# Mutating an antibody Fv against Acinetobacter baylyi ClpS

The target was the ATP-dependent Clp protease adapter protein ClpS from Acinetobacter baylyi.

Target sequence: MGDSQSDEPEGDIAVQTAPPELKRPPLYAVVLLNDDYTPMDFVIEILQQYFALNLDQATQVMLTVHYEGKGVAGVYPRDIAETKANQVNNYARSQGHPLLCQIEPKD

Starting Fv, numbered sequentially along each chain: VH: EVQLVESGGGLVQPGRSLRLSCTASGFTFSDYWMDWVRQAPGKGLEWVAEIMSKLLIYHTEYAESVKGRFTISRDDSKSIVYLQMNSLRTEDTALYYCTRTDMGLGIGKGNDGMDVWGKGTTVTVSS VL: DIQMTQSPSSVSASVGDRVTITCRASQSVRNHLNWYQQKPGKAPKLLIYKVSNLHSGVPSRFSGSGSGTDFTLTISSLQPEDFASYFCQQRSPTGRTFGGGTKVEME

Computed backbone of the complex, before any changes:
């Protein structure tokens, strides 16, 4: 009887670690609200630092906050959205700005 | 005295280029957003382009009718705003005004209005 | 882009008349709506910014009202120097669109 020597998993070892079942966690928009006092360049800084927007993207979101009253900084699962909102609010207060960041269900 | 003085207008053929200049005096130029607004003979006002202040890293916006053909820029050390107009068309024929806006520093702040206008410079695009 | 529809395109009026000019936006501009006056052969002048705020030196017979999409400029008692063209203008994140204008002329 031949002795079988399979010393490496098949290319489908990933099958045993099968891709996670597809799930769609509820998503939340992280929004910034207009307040008439927070400097425009600080809002751009926040958007670049905490939401990884480039300068053009960050400027457009800031202008949306300015003209429309609120703007979406990003969309994330709830826990991430909450963390980002808390980080932004804590940072804004530490710099003496009233900027308010909240989350909203994304429909 | 607050002044804006446009120059560089003229008669050009379709498809050619022209650069307008607007020299500002009497105010802290770097704090203001600057615009070009045009008016065809006997017609209304049409916004062309805007360049924001140094605070906003000179962000620009364009009317759809000129996007890709026109470029607004500014030189704060000379207090000049420019409009580079490429691929000119007959419908670009107009009196071109330079204007300023005090948007202030804060989100939601500012008075929004174009409170100072130059006398304009005429651009005629004709074959 | 936000479209601005201004009406009427012209009005014939006499000194002392009340003149009303309307401006409608294709979508809300909130309170970011300005009014300008232009006399023949002259550059425009700012009359009213943000719906109802009179620019410095503008007579109190001029007033503005409205919000969202519908806006009105009113001249309560027309004076000889008020025969001119009038333009509304919206500001939004990407637009600074003027209305088509209203010519106020002597009857």

All structures and binding changes here came from computational prediction, and none was measured experimentally.

## 1. VH G106H + VL S92I

VH G106 in CDR-H3 only grazed target D36 through M40 and H66, while VL S92 in CDR-L3 brushed target Y67. With both mutated, predicted binding was weaker than for the starting Fv, which remained the working design.

The histidine packed against target Y37, T38 and P39, and the isoleucine against Y67. However, hydrogen bonds from VH I107 to target D36 and from VL R91 to target Y67 disappeared. The added bulk may have disturbed its neighbors, though neither mutation could be blamed individually.

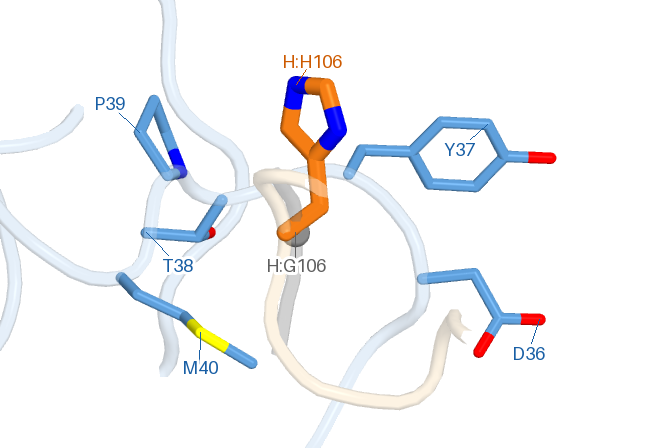
VH G106H beside target D36 through M40, with the old side chain in gray, the new one in orange and target residues in blue. These views use one predicted model apiece and draw its polar contacts as dashes; the text follows the consensus of the predictions, so the two can differ.

## 2. VH G106R

The same lightly touching glycine became arginine, this time as a single mutation. Predicted affinity rose, and VH G106R entered the working design.

The arginine lay against target Y37 and P39 and hydrogen-bonded to the Y37 backbone. Nearby backbone hydrogen bonds rearranged, and VH K109 reached target D36. A long, flexible side chain probably suited this loop because it could cover the two rings while offering a polar tip to the backbone.

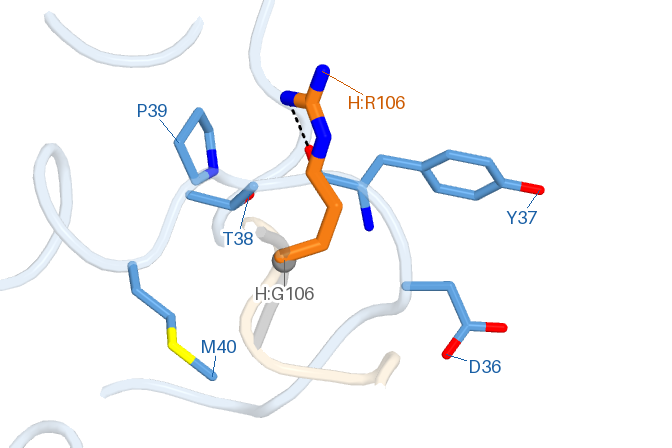
VH G106R with target D36, Y37, T38, P39 and M40.

## 3. VH L105R + VH G108N

Both CDR-H3 residues had bonded through their backbones, VH L105 to target M40 and VH G108 to target N34 and D35. The pair was predicted to boost binding slightly and was carried forward.

VH R105 kept the backbone bond, rested on target P39 and formed a salt bridge with D41. VH N108 hydrogen-bonded to target N34 and D36. Both made chemical sense on an acidic, polar surface, but their contributions were not separated.

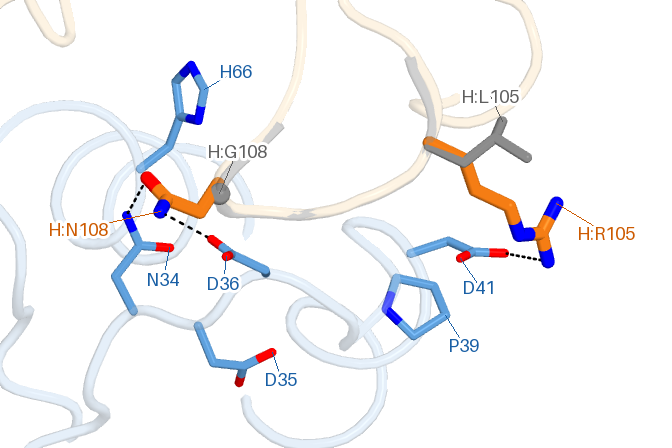
VH L105R + VH G108N among target N34, D35, D36, P39, D41 and H66.

## 4. VH H59E

In CDR-H2, VH H59 sat against target T59 and hydrogen-bonded to Q60. Glutamate made a poorer predicted binder, so the histidine stayed.

The new side chain still touched target T59, but it brought a negative charge close to target D56. Repulsion plausibly added to the cost of losing the histidine ring.

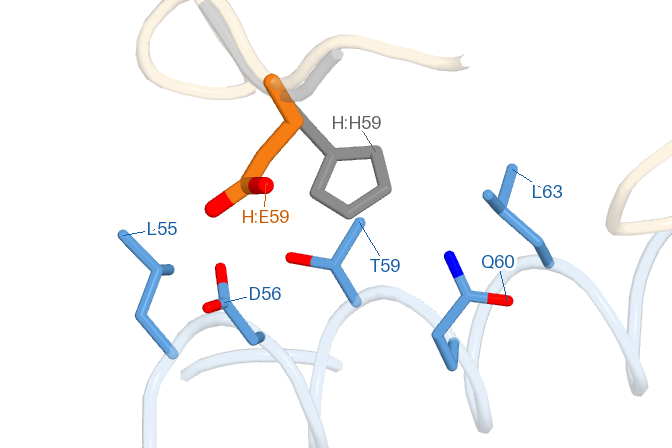
VH H59E facing target L55, D56, T59, Q60 and L63.

## 5. VH R105D

Aspartate reversed the charge of VH R105, which had contacted target P39, the M40 backbone and D41. Predicted binding was essentially unchanged, and the working design kept arginine.

The aspartate found no stable partner, but VH R106 took over the salt bridge to target D41 and packed against P39. That handover may have cushioned the change, or the original bridge may have been worth little.

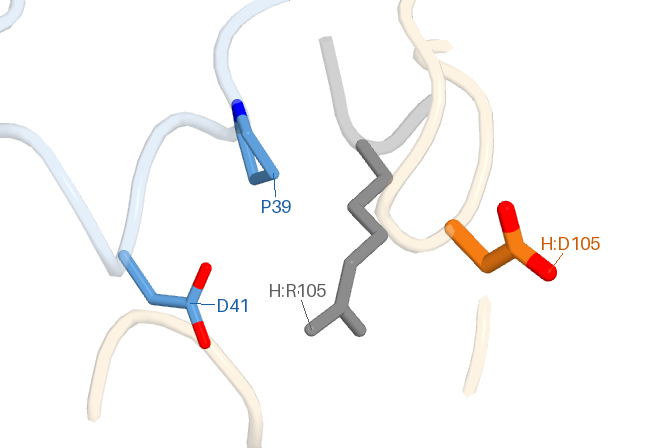
VH R105D near target P39 and D41.

## 6. VL H32V

VL H32 in CDR-L1 leaned on target H66 and Y67 and hydrogen-bonded to the H66 backbone. Predicted affinity fell with valine, and the mutation was dropped.

Valine retained only the contact with target Y67. New hydrogen bonds to target H66 from VH D112 and VL R30 apparently could not replace a ring that both packed and bonded there.

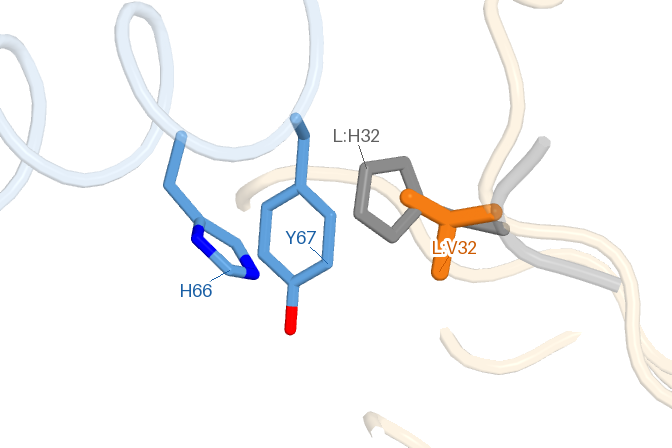
VL H32V next to target H66 and Y67.

## 7. VH H59S

A small, neutral serine replaced the histidine that met target T59 and Q60. This design was expected to be a weaker binder and was set aside.

Serine hardly reached target T59, and VL P93 lost its packing against target L63 and T64. Together with the glutamate result, this suggested that the histidine's size and shape mattered, beyond simply avoiding negative charge.

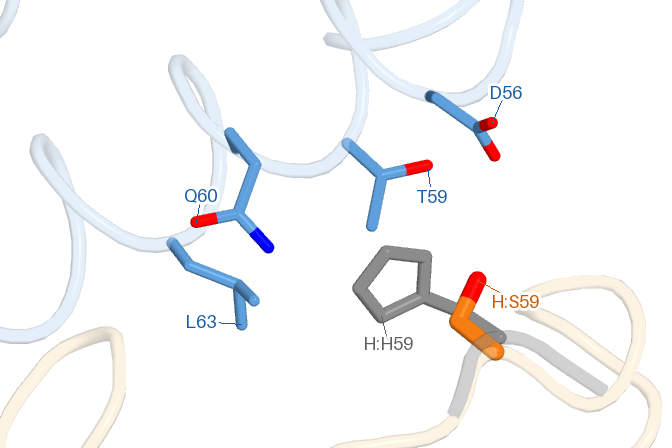
VH H59S with target D56, T59, Q60 and L63.

## 8. VH I57M

VH I57 in CDR-H2, which rested on target L55, became methionine. Predicted affinity held about level, and isoleucine was retained.

Methionine only skimmed target L55, while VH H59 traded its hydrogen bond to target Q60 for packing against D56. A close fit at VH position 57 therefore seemed to contribute little.

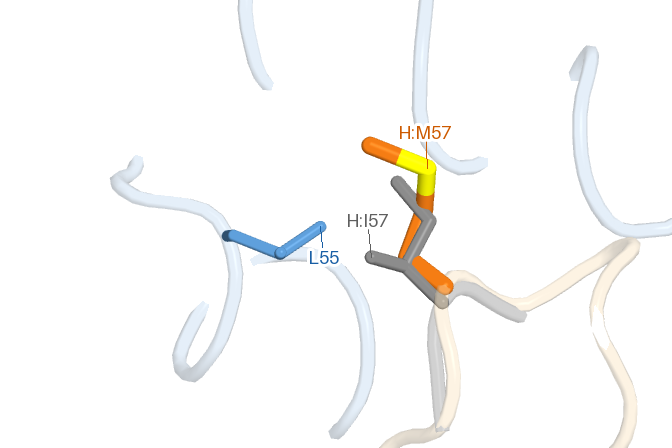
VH I57M beside target L55.

## 9. VH L55K

Lysine replaced VH L55, a CDR-H2 residue lying against target D41. The mutation was predicted to diminish binding and was not kept.

Despite their opposite charges, the lysine formed no salt bridge with target D41 and scarcely touched it. VL P93 also lost contact with target T64. These small changes did not clearly explain the outcome.

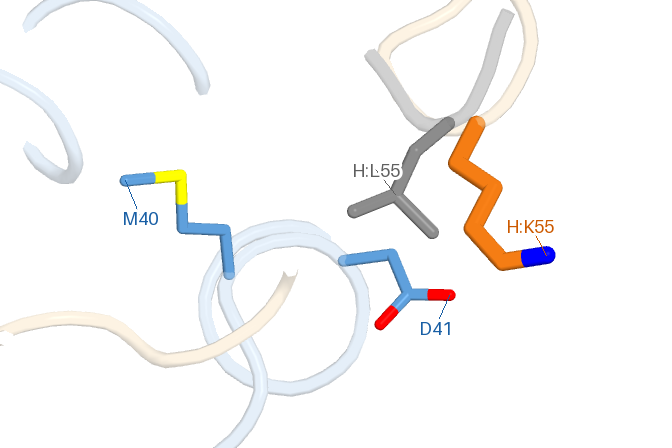
VH L55K near target M40 and D41.

## 10. VH I107M

VH I107 in CDR-H3 nestled among target N34, D35, T38, V43, M62, V65 and H66, with backbone hydrogen bonds to T38 and H66. With methionine, predicted binding was stronger, and the mutation joined the working design.

Methionine kept the bond to target T38, gave up N34 and D35, and added M40 to its hydrophobic neighbors. The VH N108 backbone now bonded to target H66. An unbranched, flexible side chain likely fitted this largely nonpolar pocket more comfortably than beta-branched isoleucine.

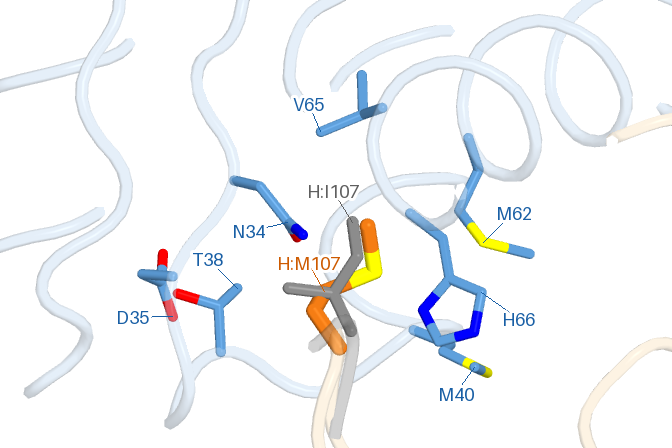
VH I107M among target N34, D35, T38, M40, M62, V65 and H66.

## 11. VL R30N + VL P93H

VL R30 in CDR-L1 bonded to the target Y67 backbone and lay against E68. VL P93 in CDR-L3 covered target L63, T64, Y67 and E68. The double mutant was a poorer predicted binder and was discarded.

Asparagine preserved the backbone bond but not the packing. Histidine hydrogen-bonded to target E68 but lost T64, and VH W33 came away from target M40. A looser fit along the target helix was a possible cause, arising from either mutation or both.

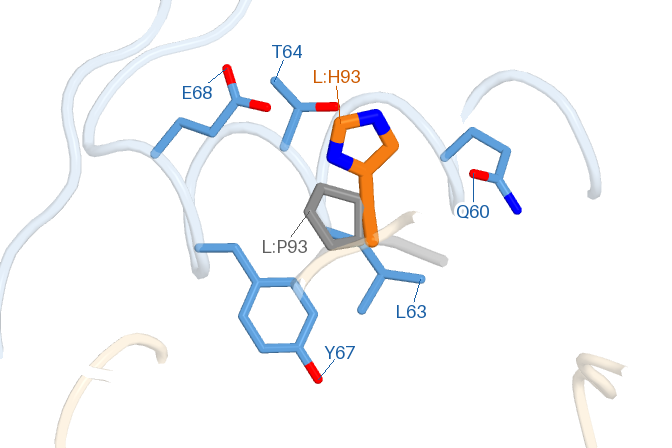
VL P93H against target Q60, L63, T64, Y67 and E68.

## 12. VH M52Y + VL R30Y

Tyrosines replaced VH M52, which touched target L63 from CDR-H2, and VL R30, the partner of target Y67 and E68. Predicted affinity fell, leaving the working design as it was.

VH Y52 packed against target T59 and L63. VL Y30 still met target E68 but made no bond to the Y67 backbone, and VH W33 again lost target M40. Both designs lacking VL R30 had fared worse, hinting that arginine suited this acidic spot, although each carried a second mutation.

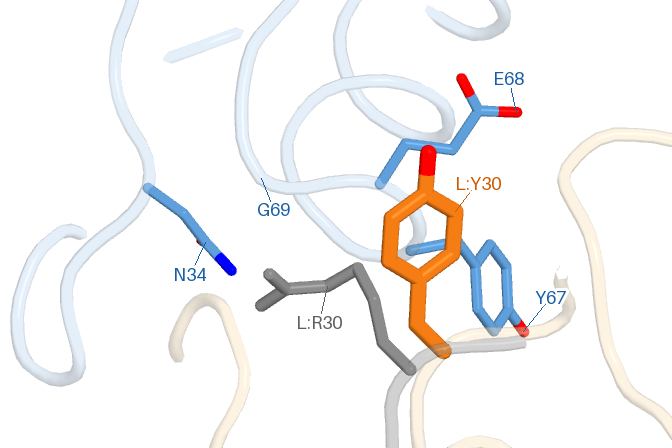
VL R30Y with target N34, Y67, E68 and G69.

## 13. VH W33L + VH I57V

Two hydrophobic residues were made smaller: VH W33 in CDR-H1, which lay on target M40, and VH I57, on target L55. Predicted binding was weaker, and neither mutation was adopted.

Valine reached target L55 and T59, whereas leucine had no lasting contact. VH L56 also lost target M62. Removal of the large tryptophan ring looked the likelier cause, though this pair alone could not establish that.

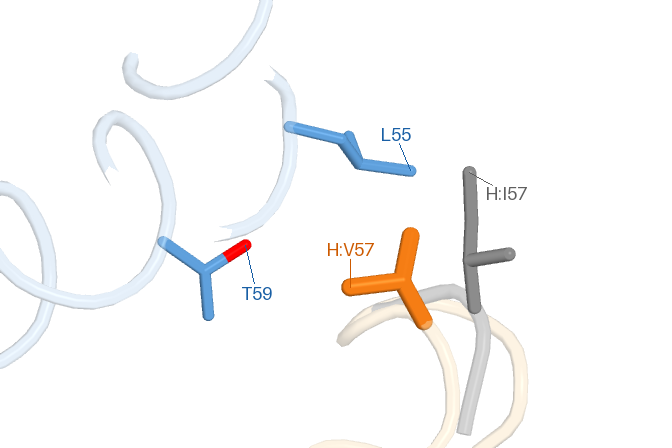
VH I57V beside target L55 and T59.

## 14. VH R105D

Aspartate again replaced the arginine touching target P39, M40 and D41, now with VH M107 present. There was no appreciable change in predicted affinity, and arginine remained.

This time the aspartate kept the backbone hydrogen bond to target M40. VH R106 picked up target P39, but no replacement salt bridge appeared, which suggested that the bridge was dispensable.

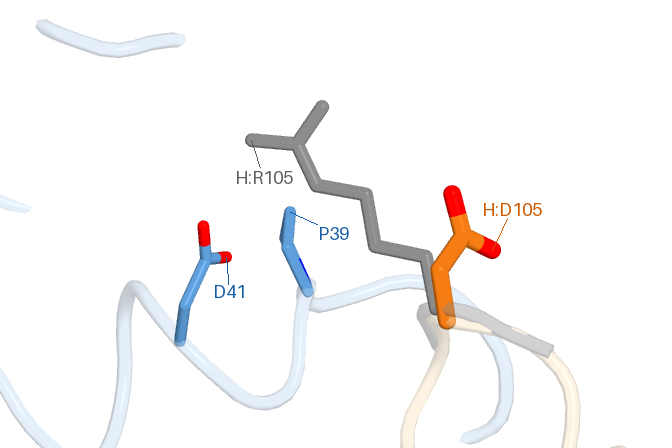
VH R105D shown with target P39 and D41.

## 15. VH I57V + VH R105G

Valine shortened VH I57 opposite target L55, and glycine removed the VH R105 side chain from target P39 and D41. The result was a comparable predicted binder that did not displace the working design.

Valine still met target L55, glycine held the backbone bond to M40, and VH R106 covered P39. The tolerance of VH I57V here pointed further toward VH W33L as the problem in design 13.

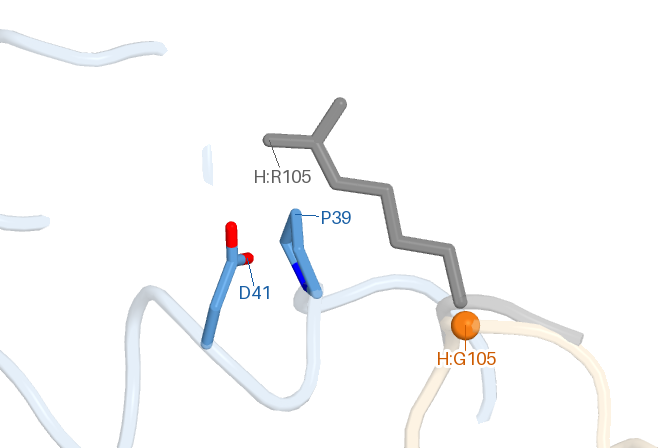
VH R105G opposite target P39 and D41.

## 16. VH L55N + VH R105F

Both old residues had contacted target D41, VH L55 by packing and VH R105 by its salt bridge. Predicted binding stayed about the same, and the pair was not carried forward.

Asparagine only brushed target D41, and phenylalanine kept just the backbone bond to M40. Since asparagine gave up much the same contact as lysine had, lost leucine packing alone seemed unlikely to explain design 9.

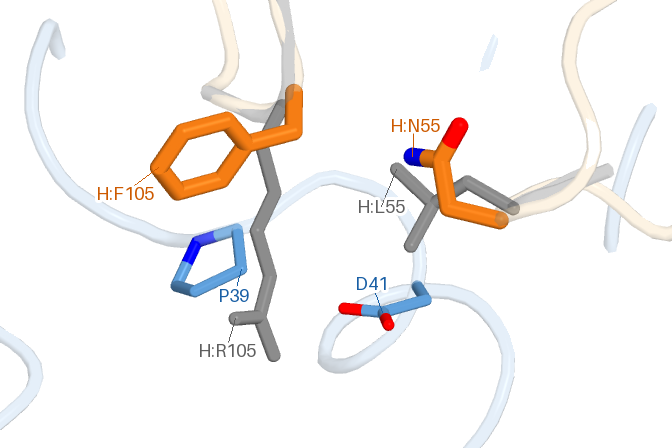
VH L55N + VH R105F around target P39 and D41.

## 17. VH L55R

The leucine against target D41 became arginine. This design was expected to bind about as well as the working design, which kept leucine.

VH R55 packed against target D41 and formed a salt bridge with it, while VH R105 lost its own. One arginine apparently just replaced the other at the same carboxylate.

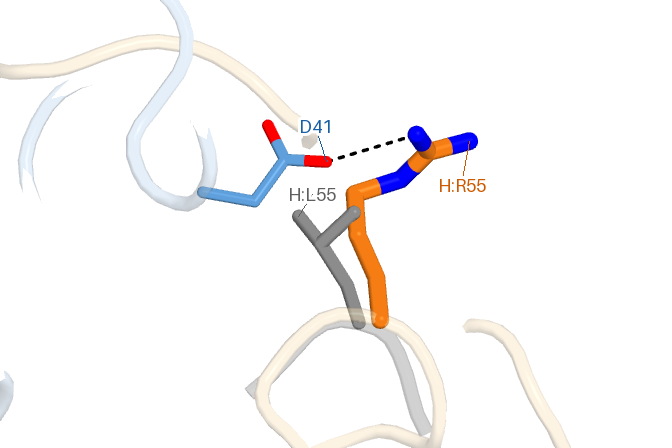
VH L55R next to target D41.

## 18. VH W33N + VL P93R

Asparagine replaced the tryptophan on target M40, and arginine replaced the proline spanning target L63, T64, Y67 and E68. Predicted affinity fell sharply, and the design was rejected.

VH N33 made no persistent contact. VL R93 hydrogen-bonded to target Q60 and T64 but left Y67 and E68. Elsewhere, VH L56 lost target M62 and VH N108 lost its bond to target H66. Disturbing two packing sites at once probably outweighed the new polar contacts, with each mutation's share unknown.

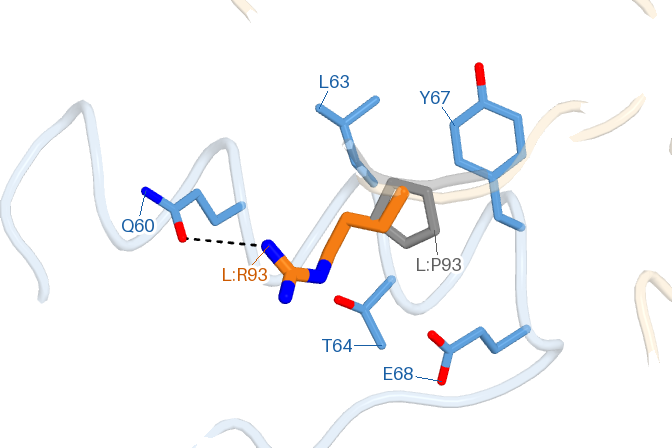
VL P93R along target Q60, L63, T64, Y67 and E68.

## The best design and what ClpS wants

Design 10, carrying VH L105R + G106R + I107M + G108N, was the best overall. It was a far better predicted binder than the starting Fv, with a confidently modelled interface.

Final sequence: VH: EVQLVESGGGLVQPGRSLRLSCTASGFTFSDYWMDWVRQAPGKGLEWVAEIMSKLLIYHTEYAESVKGRFTISRDDSKSIVYLQMNSLRTEDTALYYCTRTDMGRRMNKGNDGMDVWGKGTTVTVSS VL: DIQMTQSPSSVSASVGDRVTITCRASQSVRNHLNWYQQKPGKAPKLLIYKVSNLHSGVPSRFSGSGSGTDFTLTISSLQPEDFASYFCQQRSPTGRTFGGGTKVEME

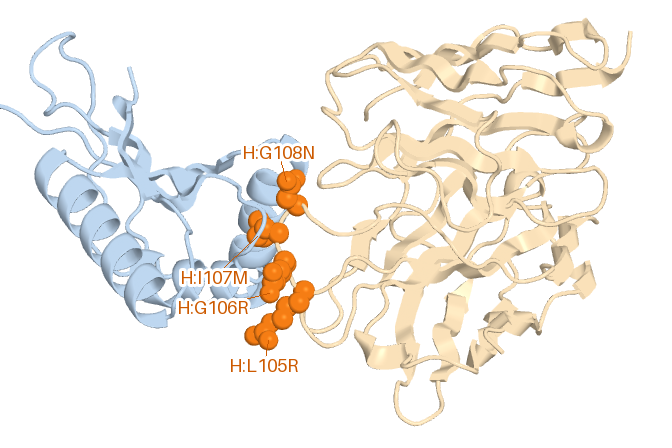
The final complex, with ClpS in pale blue, the Fv in pale orange and side chains that differ from the start as orange spheres.

The predictions favored a CDR-H3 that hydrogen-bonded along target N34 through M40 and filled the adjoining hydrophobic pocket. The clearest preferences were arginine at VH 106, against target Y37, and flexible methionine at VH 107, among target M40, V43, M62 and V65. Polar VH N108 plausibly helped at target N34 and D36, but it was never tested alone.

Around that core, the predictions favored keeping histidine at VH 59, against target T59, and at VL 32, against target H66 and Y67. Aromatic VH W33, compact VL P93 and positively charged VL R30 also looked worth preserving, though that evidence came only from double mutants. VH 105 accepted very different side chains, and VH 57 accepted the other hydrophobic residues tried.

Salt bridges to target D41 brought no clear predicted benefit. The changes to avoid, by these predictions, were lysine at VH 55, an acidic residue near target D56, and smaller side chains in place of the rings that packed against the target's helices.